The target is a DUF2057 family protein from Shewanella.

Target sequence: MNTLLKTALITGLFATLNANATTLAFPDTIKVTGVNGEHNGHSQMVDLQQGQQLIEIQYHDIFAANADDSGAWVKSDPLYLLVKFADEGDYQLELPQIYSEDDAYDFLEQPMLTLRNAQGQGEQVTLMTHHQLMAQLLFAKQ

Starting nanobody (VHH) sequence: QVQLQESGGGLVQAGGSLRLSCAASGSTIIGLVVGWYRQAPGKQREFVAISLNERTAYAGSVKGRFTISRDNAKNTVYLQMNSLEPEDTAVYYCNVPKGAIDYWGQGTQVTVSA

Predicted complex (target, then binder):
Amino acid sequence: MNTLLKTALITGLFATLNANATTLAFPDTIKVTGVNGEHNGHSQMVDLQQGQQLIEIQYHDIFAANADDSGAWVKSDPLYLLVKFADEGDYQLELPQIYSEDDAYDFLEQPMLTLRNAQGQGEQVTLMTHHQLMAQLLFAKQ
Amino acid sequence: QVQLQESGGGLVQAGGSLRLSCAASGSTIIGLVVGWYRQAPGKQREFVAISLNERTAYAGSVKGRFTISRDNAKNTVYLQMNSLEPEDTAVYYCNVPKGAIDYWGQGTQVTVSA
Repeated sequence: MNTLLKTALITGLFATLNANATTLAFPDTIKVTGVNGEHNGHSQMVDLQQGQQLIEIQYHDIFAANADDSGAWVKSDPLYLLVKFADEGDYQLELPQIYSEDDAYDFLEQPMLTLRNAQGQGEQVTLMTHHQLMAQLLFAKQ
Repeated sequence: QVQLQESGGGLVQAGGSLRLSCAASGSTIIGLVVGWYRQAPGKQREFVAISLNERTAYAGSVKGRFTISRDNAKNTVYLQMNSLEPEDTAVYYCNVPKGAIDYWGQGTQVTVSA
């Protein structure tokens, strides 16, 4: 009696806890620094709630002309991703191909990314600066 | 690359007016957020005004006295500053975020004497 009751309770609890998880994985060139205002320790995968989420990130990569070069860093200012998750599941953020410093700066001027769901369907999303996010929020109150 | 150059600053008596200009090159400002910020000595840079298309917003301290506008044909942003107070003394900066890059001008000094 006690074993069956404890097993059923544990099984039910685990099924409930696992049913609605949403995760977002980031490529190595994206460092996640915050989620909904909370500091993040550079995780490449974050657990998210359903609904609108605000994610703070930094683009970060190094480019070298050849093997003898220590390379040049391209590091962005803090950037913001404002996304809404209608469905639970595992999401992945994908960047375009970036081969050079010039490619990186071109990307940063038009930062279109693909948010891919667990079914392989992609949605275009963009990154914003702090000042662009502030403008969006201020005008949303009007 | 976007380049921004502010002009129109100077010394003015309290109660006076100035019009600041921000000339943009390297990109049209049509469809972009444009803004004015200011920094007084020893203080952090603070928001003054922003515009997106026909919509505008202002800091409470300048609302009713300052007006942001743009001339898309000249690719230029303006800040009309009326009823100036000594507390308006600062370096004024133009800002245009484009994609994931914030572009700034070099700033123009505004000094309001009592």

All structures and outcomes here are computed predictions, and none has been tested experimentally.

The first variant is R55E in the binder's CDR2, where Arg55 rests against target Phe139 and hydrogen bonds to its backbone. The mutation is predicted to stabilize the complex, and the variant becomes the current lead. Glu55 still lies against Phe139 but lacks the hydrogen bond, while binder Tyr37 and Ile50 lose contact with target Met134 and Leu138, respectively. These losses do not explain the gain.

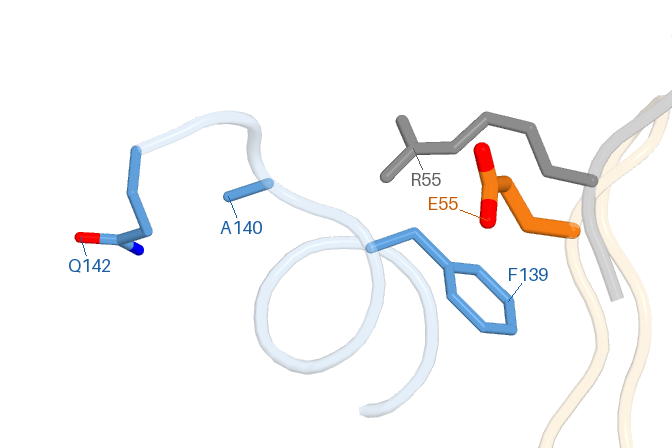
R55E beside target Phe139, Ala140 and Gln142, with the old side chain in gray, the new one in orange and target residues in blue. Only one of the repeated predictions is pictured each time, with dashes for its possible hydrogen bonds; the text counts only contacts that most of the models share.

I50W changes a CDR2 isoleucine that sits against target Ala135 and Phe139. This variant is expected to be a much weaker binder than the current lead and is dropped. It cannot be placed reliably on the target, so its contacts are unknown. The indole may be too large to fit against this helix face.

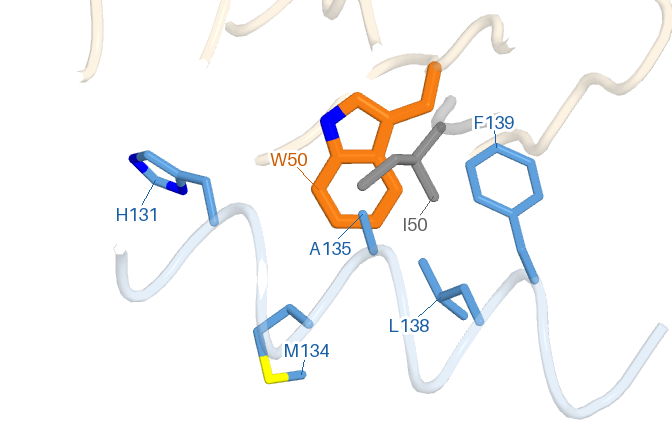
I50W with target Met134, Ala135, Leu138 and Phe139.

In CDR3, I101V shortens a side chain that touches target Leu108. Predicted stability is essentially unchanged, and Ile101 stays. Val101 only grazes target Thr129, binder Pro97 gains contact with target His131, and binder Tyr103 loses its hydrogen bond to target Glu109. The isoleucine's contact with Leu108 appears to contribute little.

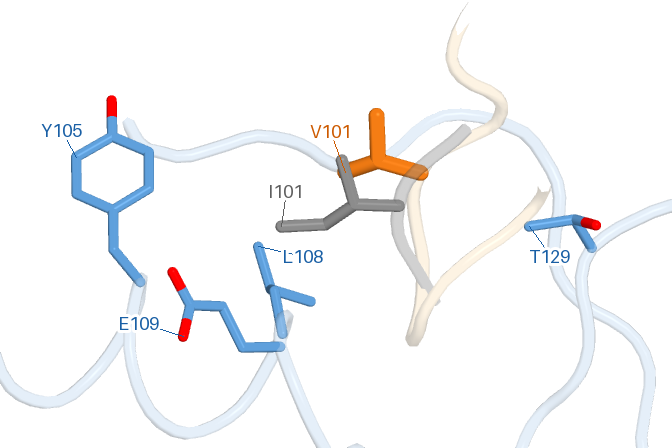
I101V with target Tyr105, Leu108, Glu109 and Thr129.

T56I/D102E alters two loops. Thr56 in CDR2 only brushes target Phe139, whereas Asp102 in CDR3 packs against and hydrogen bonds to target Thr129 and His131, close to the like charge of target Asp77. The pair is expected to give a stronger binder, and both mutations enter the current lead. Ile56 remains peripheral. Glu102 keeps the aspartate's hydrogen bonds and also bonds to the backbone of target His130 and His131. Elsewhere, binder Tyr37 and Phe47 pick up target Met134 and Leu138, the backbone of binder Gly99 bonds to target Gln132, and binder Tyr103 loses its bond to target Glu109. The longer acid plausibly reaches the start of the target helix while easing repulsion from Asp77, though this variant alone cannot separate the two mutations.

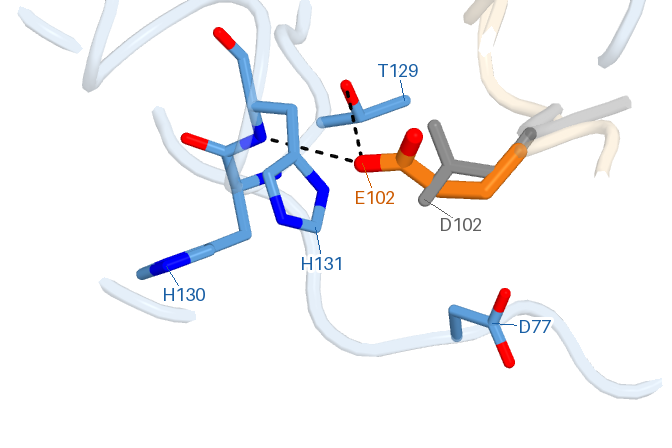
D102E with target Asp77, Thr129, His130 and His131.

T28S/E102D combines a change at CDR1 Thr28, which has no lasting target contact, with shortening of the glutamate that bonds to target Thr129, His130 and His131. Together they are predicted to destabilize the complex, and neither is kept. Ser28 also stays clear of the target. Asp102 holds Thr129 and His131 but loses the backbone bonds, and binder Phe47 leaves target Leu138. Binder Lys98 and Tyr103 gain a salt bridge and a hydrogen bond, respectively, to target Glu109. The shorter reach at 102 is the likelier cause, although it is not isolated here.

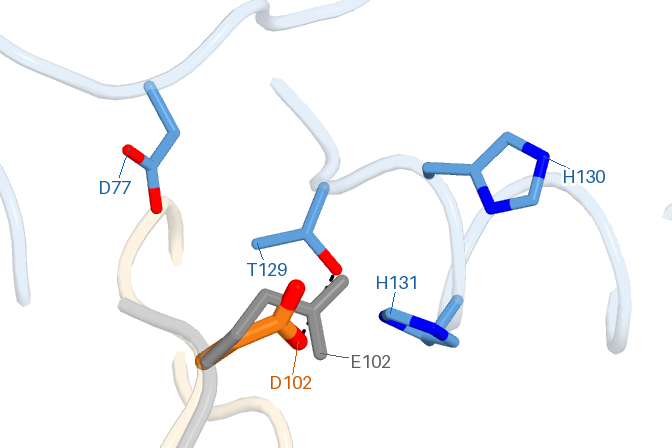
E102D with target Asp77, Thr129, His130 and His131.

Next, L52G/P97A replaces CDR2 Leu52, which leans on target Phe139, and CDR3 Pro97, which meets target Thr129 and Gln132. A weaker binder is expected, so the current lead stands. Gly52 hardly reaches Phe139 and Ala97 retains only Gln132, while binder Tyr37 gains a hydrogen bond to target His131. Both mutations remove nonpolar surface and free the backbone, so either could be responsible.

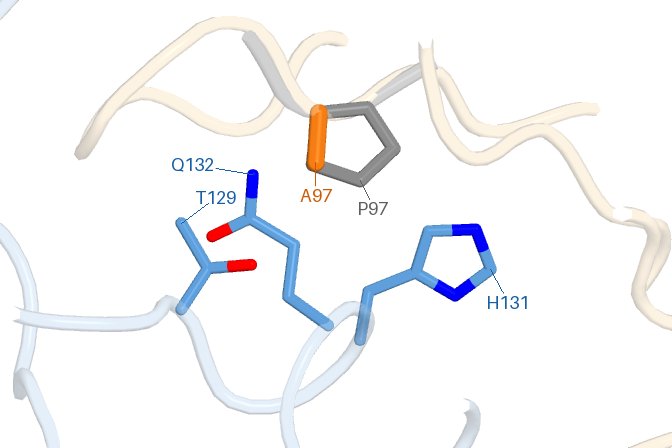
P97A with target Thr129, His131 and Gln132.

L52W/A100L again changes the leucine beside target Phe139, this time with CDR3 Ala100. That alanine sits among target Leu79, Leu108 and Pro111 and shares a backbone hydrogen bond with Leu108. The variant is expected to bind about as well as the current lead and is not adopted. Trp52 adds target Ala135, and Leu100 keeps the alanine's contacts while extending to target Phe107 and Leu127. Binder Tyr37 and Phe47 lose target Met134 and Leu138, which may offset the added packing. The two mutations could also mask each other.

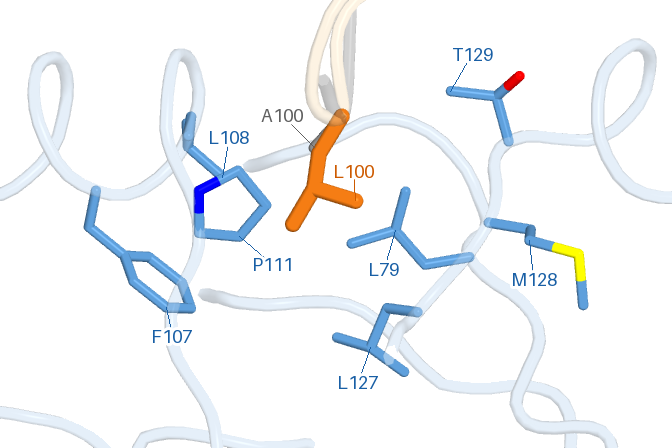
A100L among target Leu79, Phe107, Leu108, Pro111 and Leu127.

E55R puts arginine back in place of the binder glutamate lying against target Phe139. No real change in stability is predicted, and Glu55 is retained. Arg55 keeps that packing and recovers the hydrogen bond to the Phe139 backbone. The earlier advantage of glutamate does not reappear, so it may depend on the rest of the binder.

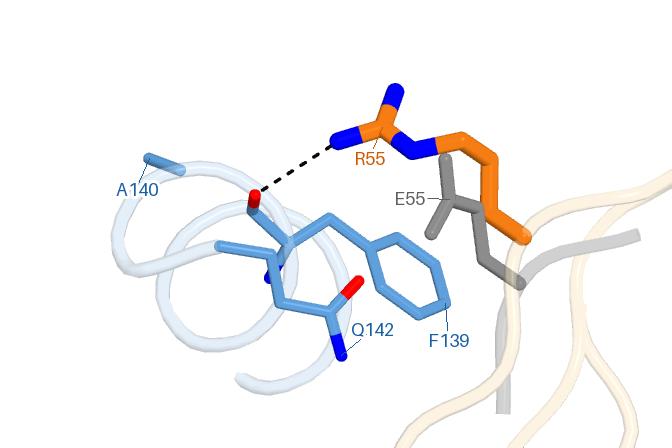
E55R with target Phe139, Ala140 and Gln142.

E55K exchanges the same glutamate, next to target Phe139, for lysine. Predicted binding stays level with the current lead, which is kept. Lys55 rests on Phe139 just as glutamate and arginine do. This suggests that the aliphatic stem common to all three supplies the contact, with charge mattering little in this background.

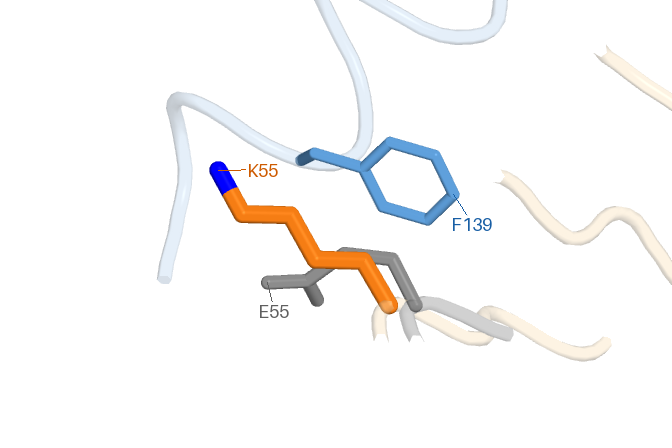
E55K beside target Phe139.

With I56T, a binder residue in only glancing contact with target Phe139 returns to threonine. The complex is predicted to be about equally stable, and Ile56 stays. Thr56 is just as marginal. Binder Ile50 gains target Met134, binder Tyr37 and Phe47 lose target Met134 and Leu138, and binder Glu102 loses its bond to the target His130 backbone while keeping the one to His131. Since T56I can be undone without evident cost, D102E most likely accounts for the gain when they came together.

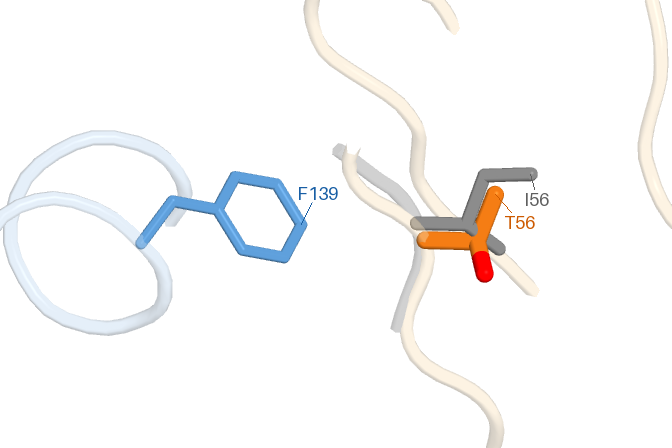
I56T beside target Phe139.

V33L lengthens a CDR1 side chain that contacts target Gln132 and Ala135. It is predicted neither to stabilize nor to destabilize the complex and is not carried forward. Leu33 touches the same residues, while binder Pro97 loses target Thr129 and binder Glu102 loses its bond to the target His130 backbone. The extra carbon seems to fit without finding a new partner.

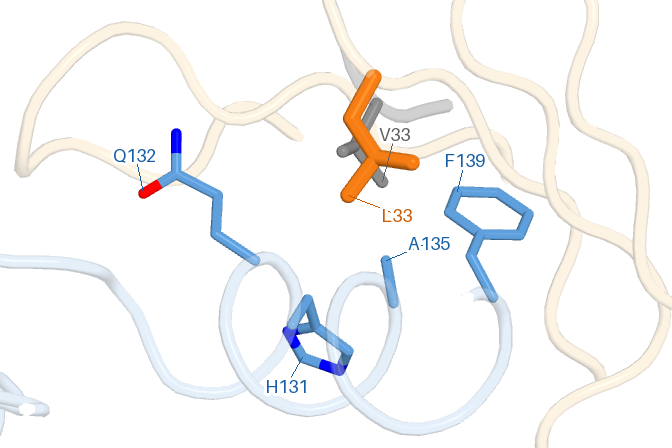
V33L with target His131, Gln132, Ala135 and Phe139.

I50R/L52N changes two CDR2 residues that both lie on target Phe139, with Ile50 also covering target Ala135. The result is expected to be a far weaker binder and is set aside. No dependable bound arrangement emerges. A charge and a polar amide probably suit this nonpolar patch poorly, since they would give up water with little in return, but their separate effects are unknown.

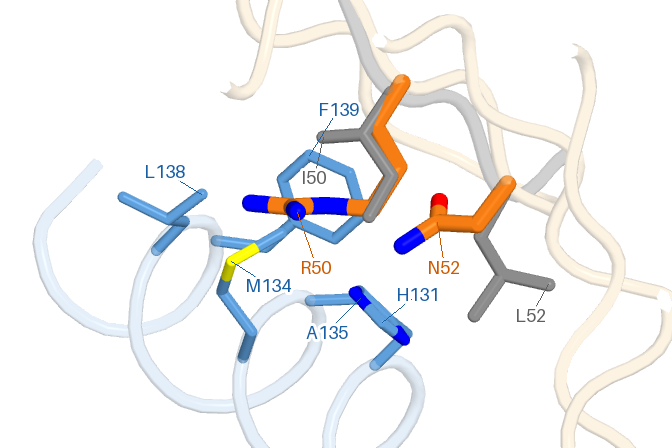
I50R/L52N laid onto the earlier design's pose, with target Met134, Ala135, Leu138 and Phe139.

A100V acts on the CDR3 alanine that lies among target Leu79, Leu108 and Pro111. It is predicted to destabilize the complex greatly, so Ala100 remains. Val100 keeps those contacts and the backbone bond to Leu108, and adds target Leu127, Met128 and Thr129. Around it, binder Gly99, Ile101 and Tyr103 engage target Glu109, but binder Pro97 loses Thr129 and binder Glu102 loses its bonds to the backbone of target His130 and His131. Size alone is an unlikely explanation, because leucine is tolerated alongside L52W. Branching next to the backbone may instead shift the loop and pull Glu102 out of position.

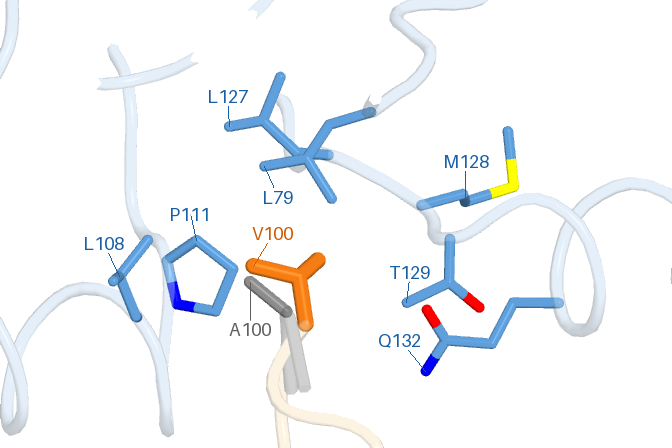
A100V among target Leu79, Leu108, Pro111, Leu127, Met128 and Thr129.

I56E/E102P replaces binder Ile56, at the edge of target Phe139, and binder Glu102, which bonds to target Thr129, His130 and His131. A much weaker binder is expected, and the current lead is unchanged. Glu56 stays peripheral, while Pro102 merely skims target Asp77 and Thr129 and makes none of the glutamate's hydrogen bonds. Binder Asn95 and Ile101 gain contacts with target His131 and Glu109, respectively, and framework packing on target Met134 and Leu138 is lost. Position 102 is the probable cause, as proline has no polar side chain and constrains the loop, though a cost from Glu56 cannot be excluded.

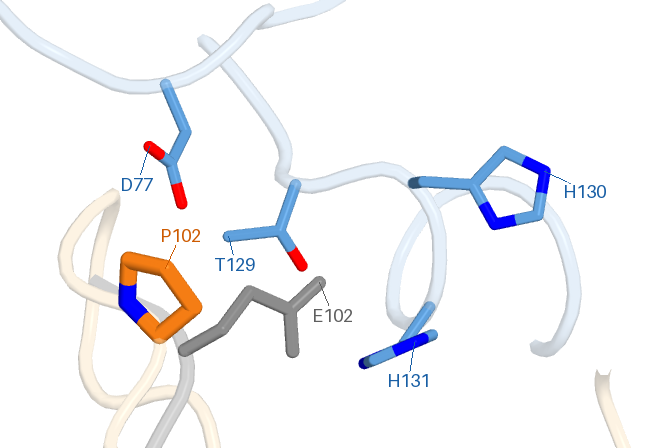
E102P with target Asp77, Thr129, His130 and His131.

V33T swaps a methyl for a hydroxyl on the CDR1 residue facing target Gln132 and Ala135. Expected binding is much the same, and Val33 is kept. Thr33 makes only light contact with those residues and target His131, and the backbone of binder Gly99 loses its bond to Gln132. Taken with V33L, this implies that close packing at 33 is not critical.

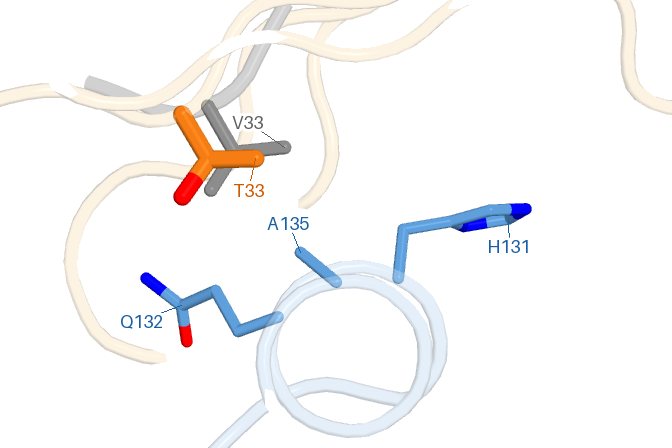
V33T with target His131, Gln132 and Ala135.

A100F introduces an aromatic ring where the binder's alanine meets target Leu79, Leu108 and Pro111. The mutation is predicted to destabilize the complex severely and is discarded. Phe100 keeps Leu79 and Leu108, including the backbone bond, but trades Pro111 for target Ser76 and Tyr105. Binder Gly99 loses its bond to target Gln132. The rigid ring may be unable to settle where alanine or a flexible leucine can, and so turns toward a different surface.

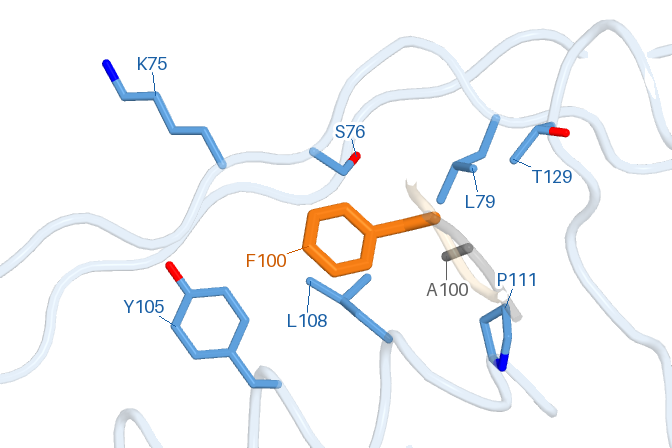
A100F among target Ser76, Leu79, Tyr105, Leu108 and Pro111.

P97A, now on its own, replaces the CDR3 proline that touches target Thr129 and Gln132. This variant is expected to be a weaker binder, and Pro97 stays. Ala97 contacts target His131 and Gln132, binder Val33 and Asn95 also engage His131, and binder Phe47 loses target Leu138. The proline ring probably helps by holding CDR3 in shape. This mutation could be enough to explain the L52G/P97A result, which leaves the effect of L52G unresolved.

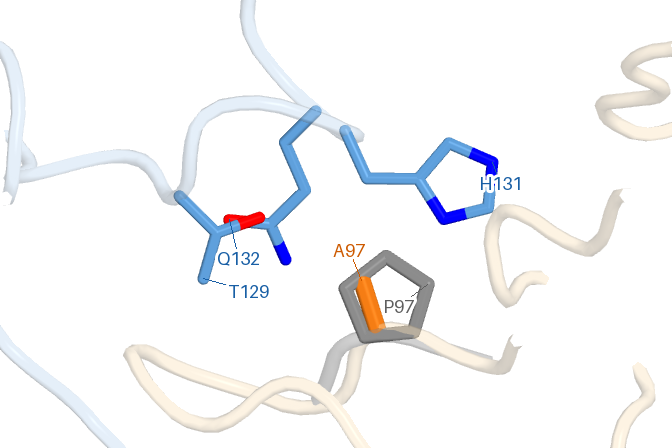
P97A with target Thr129, His131 and Gln132.

I101Y changes a CDR3 isoleucine that, in the current lead, only brushes target Leu108 and Thr129. The mutation is predicted to stabilize the complex and is carried forward. Tyr101 lies against target Lys75, Ser76 and Leu108 and hydrogen bonds to the Lys75 backbone. The backbones of binder Ala100 and Glu102 gain bonds to target Asp77, and binder Pro97 meets target His131. In exchange, binder Tyr37, Phe47 and Gly99 lose their contacts with target Met134, Leu138 and Gln132, respectively. Tyrosine apparently spans a gap that isoleucine and valine cannot, tying CDR3 to another stretch of the target.

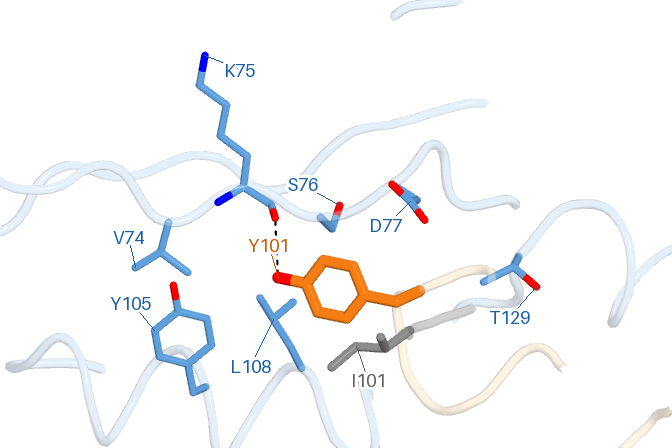
I101Y with target Lys75, Ser76, Asp77 and Leu108.

The best design of the series is R55E/T56I/I101Y/D102E, which is expected to be a much stronger binder than the starting nanobody and has a confidently predicted interface.

Final sequence: QVQLQESGGGLVQAGGSLRLSCAASGSTIIGLVVGWYRQAPGKQREFVAISLNEEIAYAGSVKGRFTISRDNAKNTVYLQMNSLEPEDTAVYYCNVPKGAYEYWGQGTQVTVSA

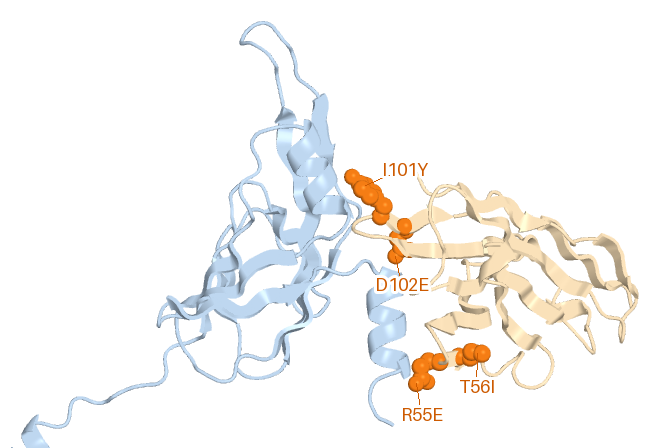
The whole final complex, with the target in pale blue, the binder in pale orange and the side chains that differ from the start as orange spheres.

The predictions favor a binder that holds this target mainly through CDR3. Binder position 102 does best as glutamate, long enough to bond to target Thr129 and to the backbone of His130 and His131 at the start of their helix. Position 101 favors tyrosine, which packs along target Lys75, Ser76 and Leu108 and bonds to the Lys75 backbone. Proline is preferred to alanine at 97, and alanine suits 100, where it sits against target Leu79 and Leu108 and makes backbone hydrogen bonds. Leucine at 100, seen only with L52W, brings no predicted gain.

The other important surface is the target's nonpolar helix face around Ala135 and Phe139, where the predictions favor medium-sized hydrophobic side chains such as binder Ile50 and Leu52. Binder framework residues Tyr37, Phe47 and Trp104 add packing around target His131 and Met134, though none is varied here. Binder positions 33, 55 and 56 tolerate the single mutations tried, and glutamate at 55 helps only in the starting background.

The predictions argue against tryptophan at binder position 50, the polar pair I50R/L52N, valine or phenylalanine at 100, and probably aspartate or proline at 102. Extra contacts alone are a poor guide, as A100V shows, and added packing is best sought where it leaves binder Glu102 bonded to the target backbone.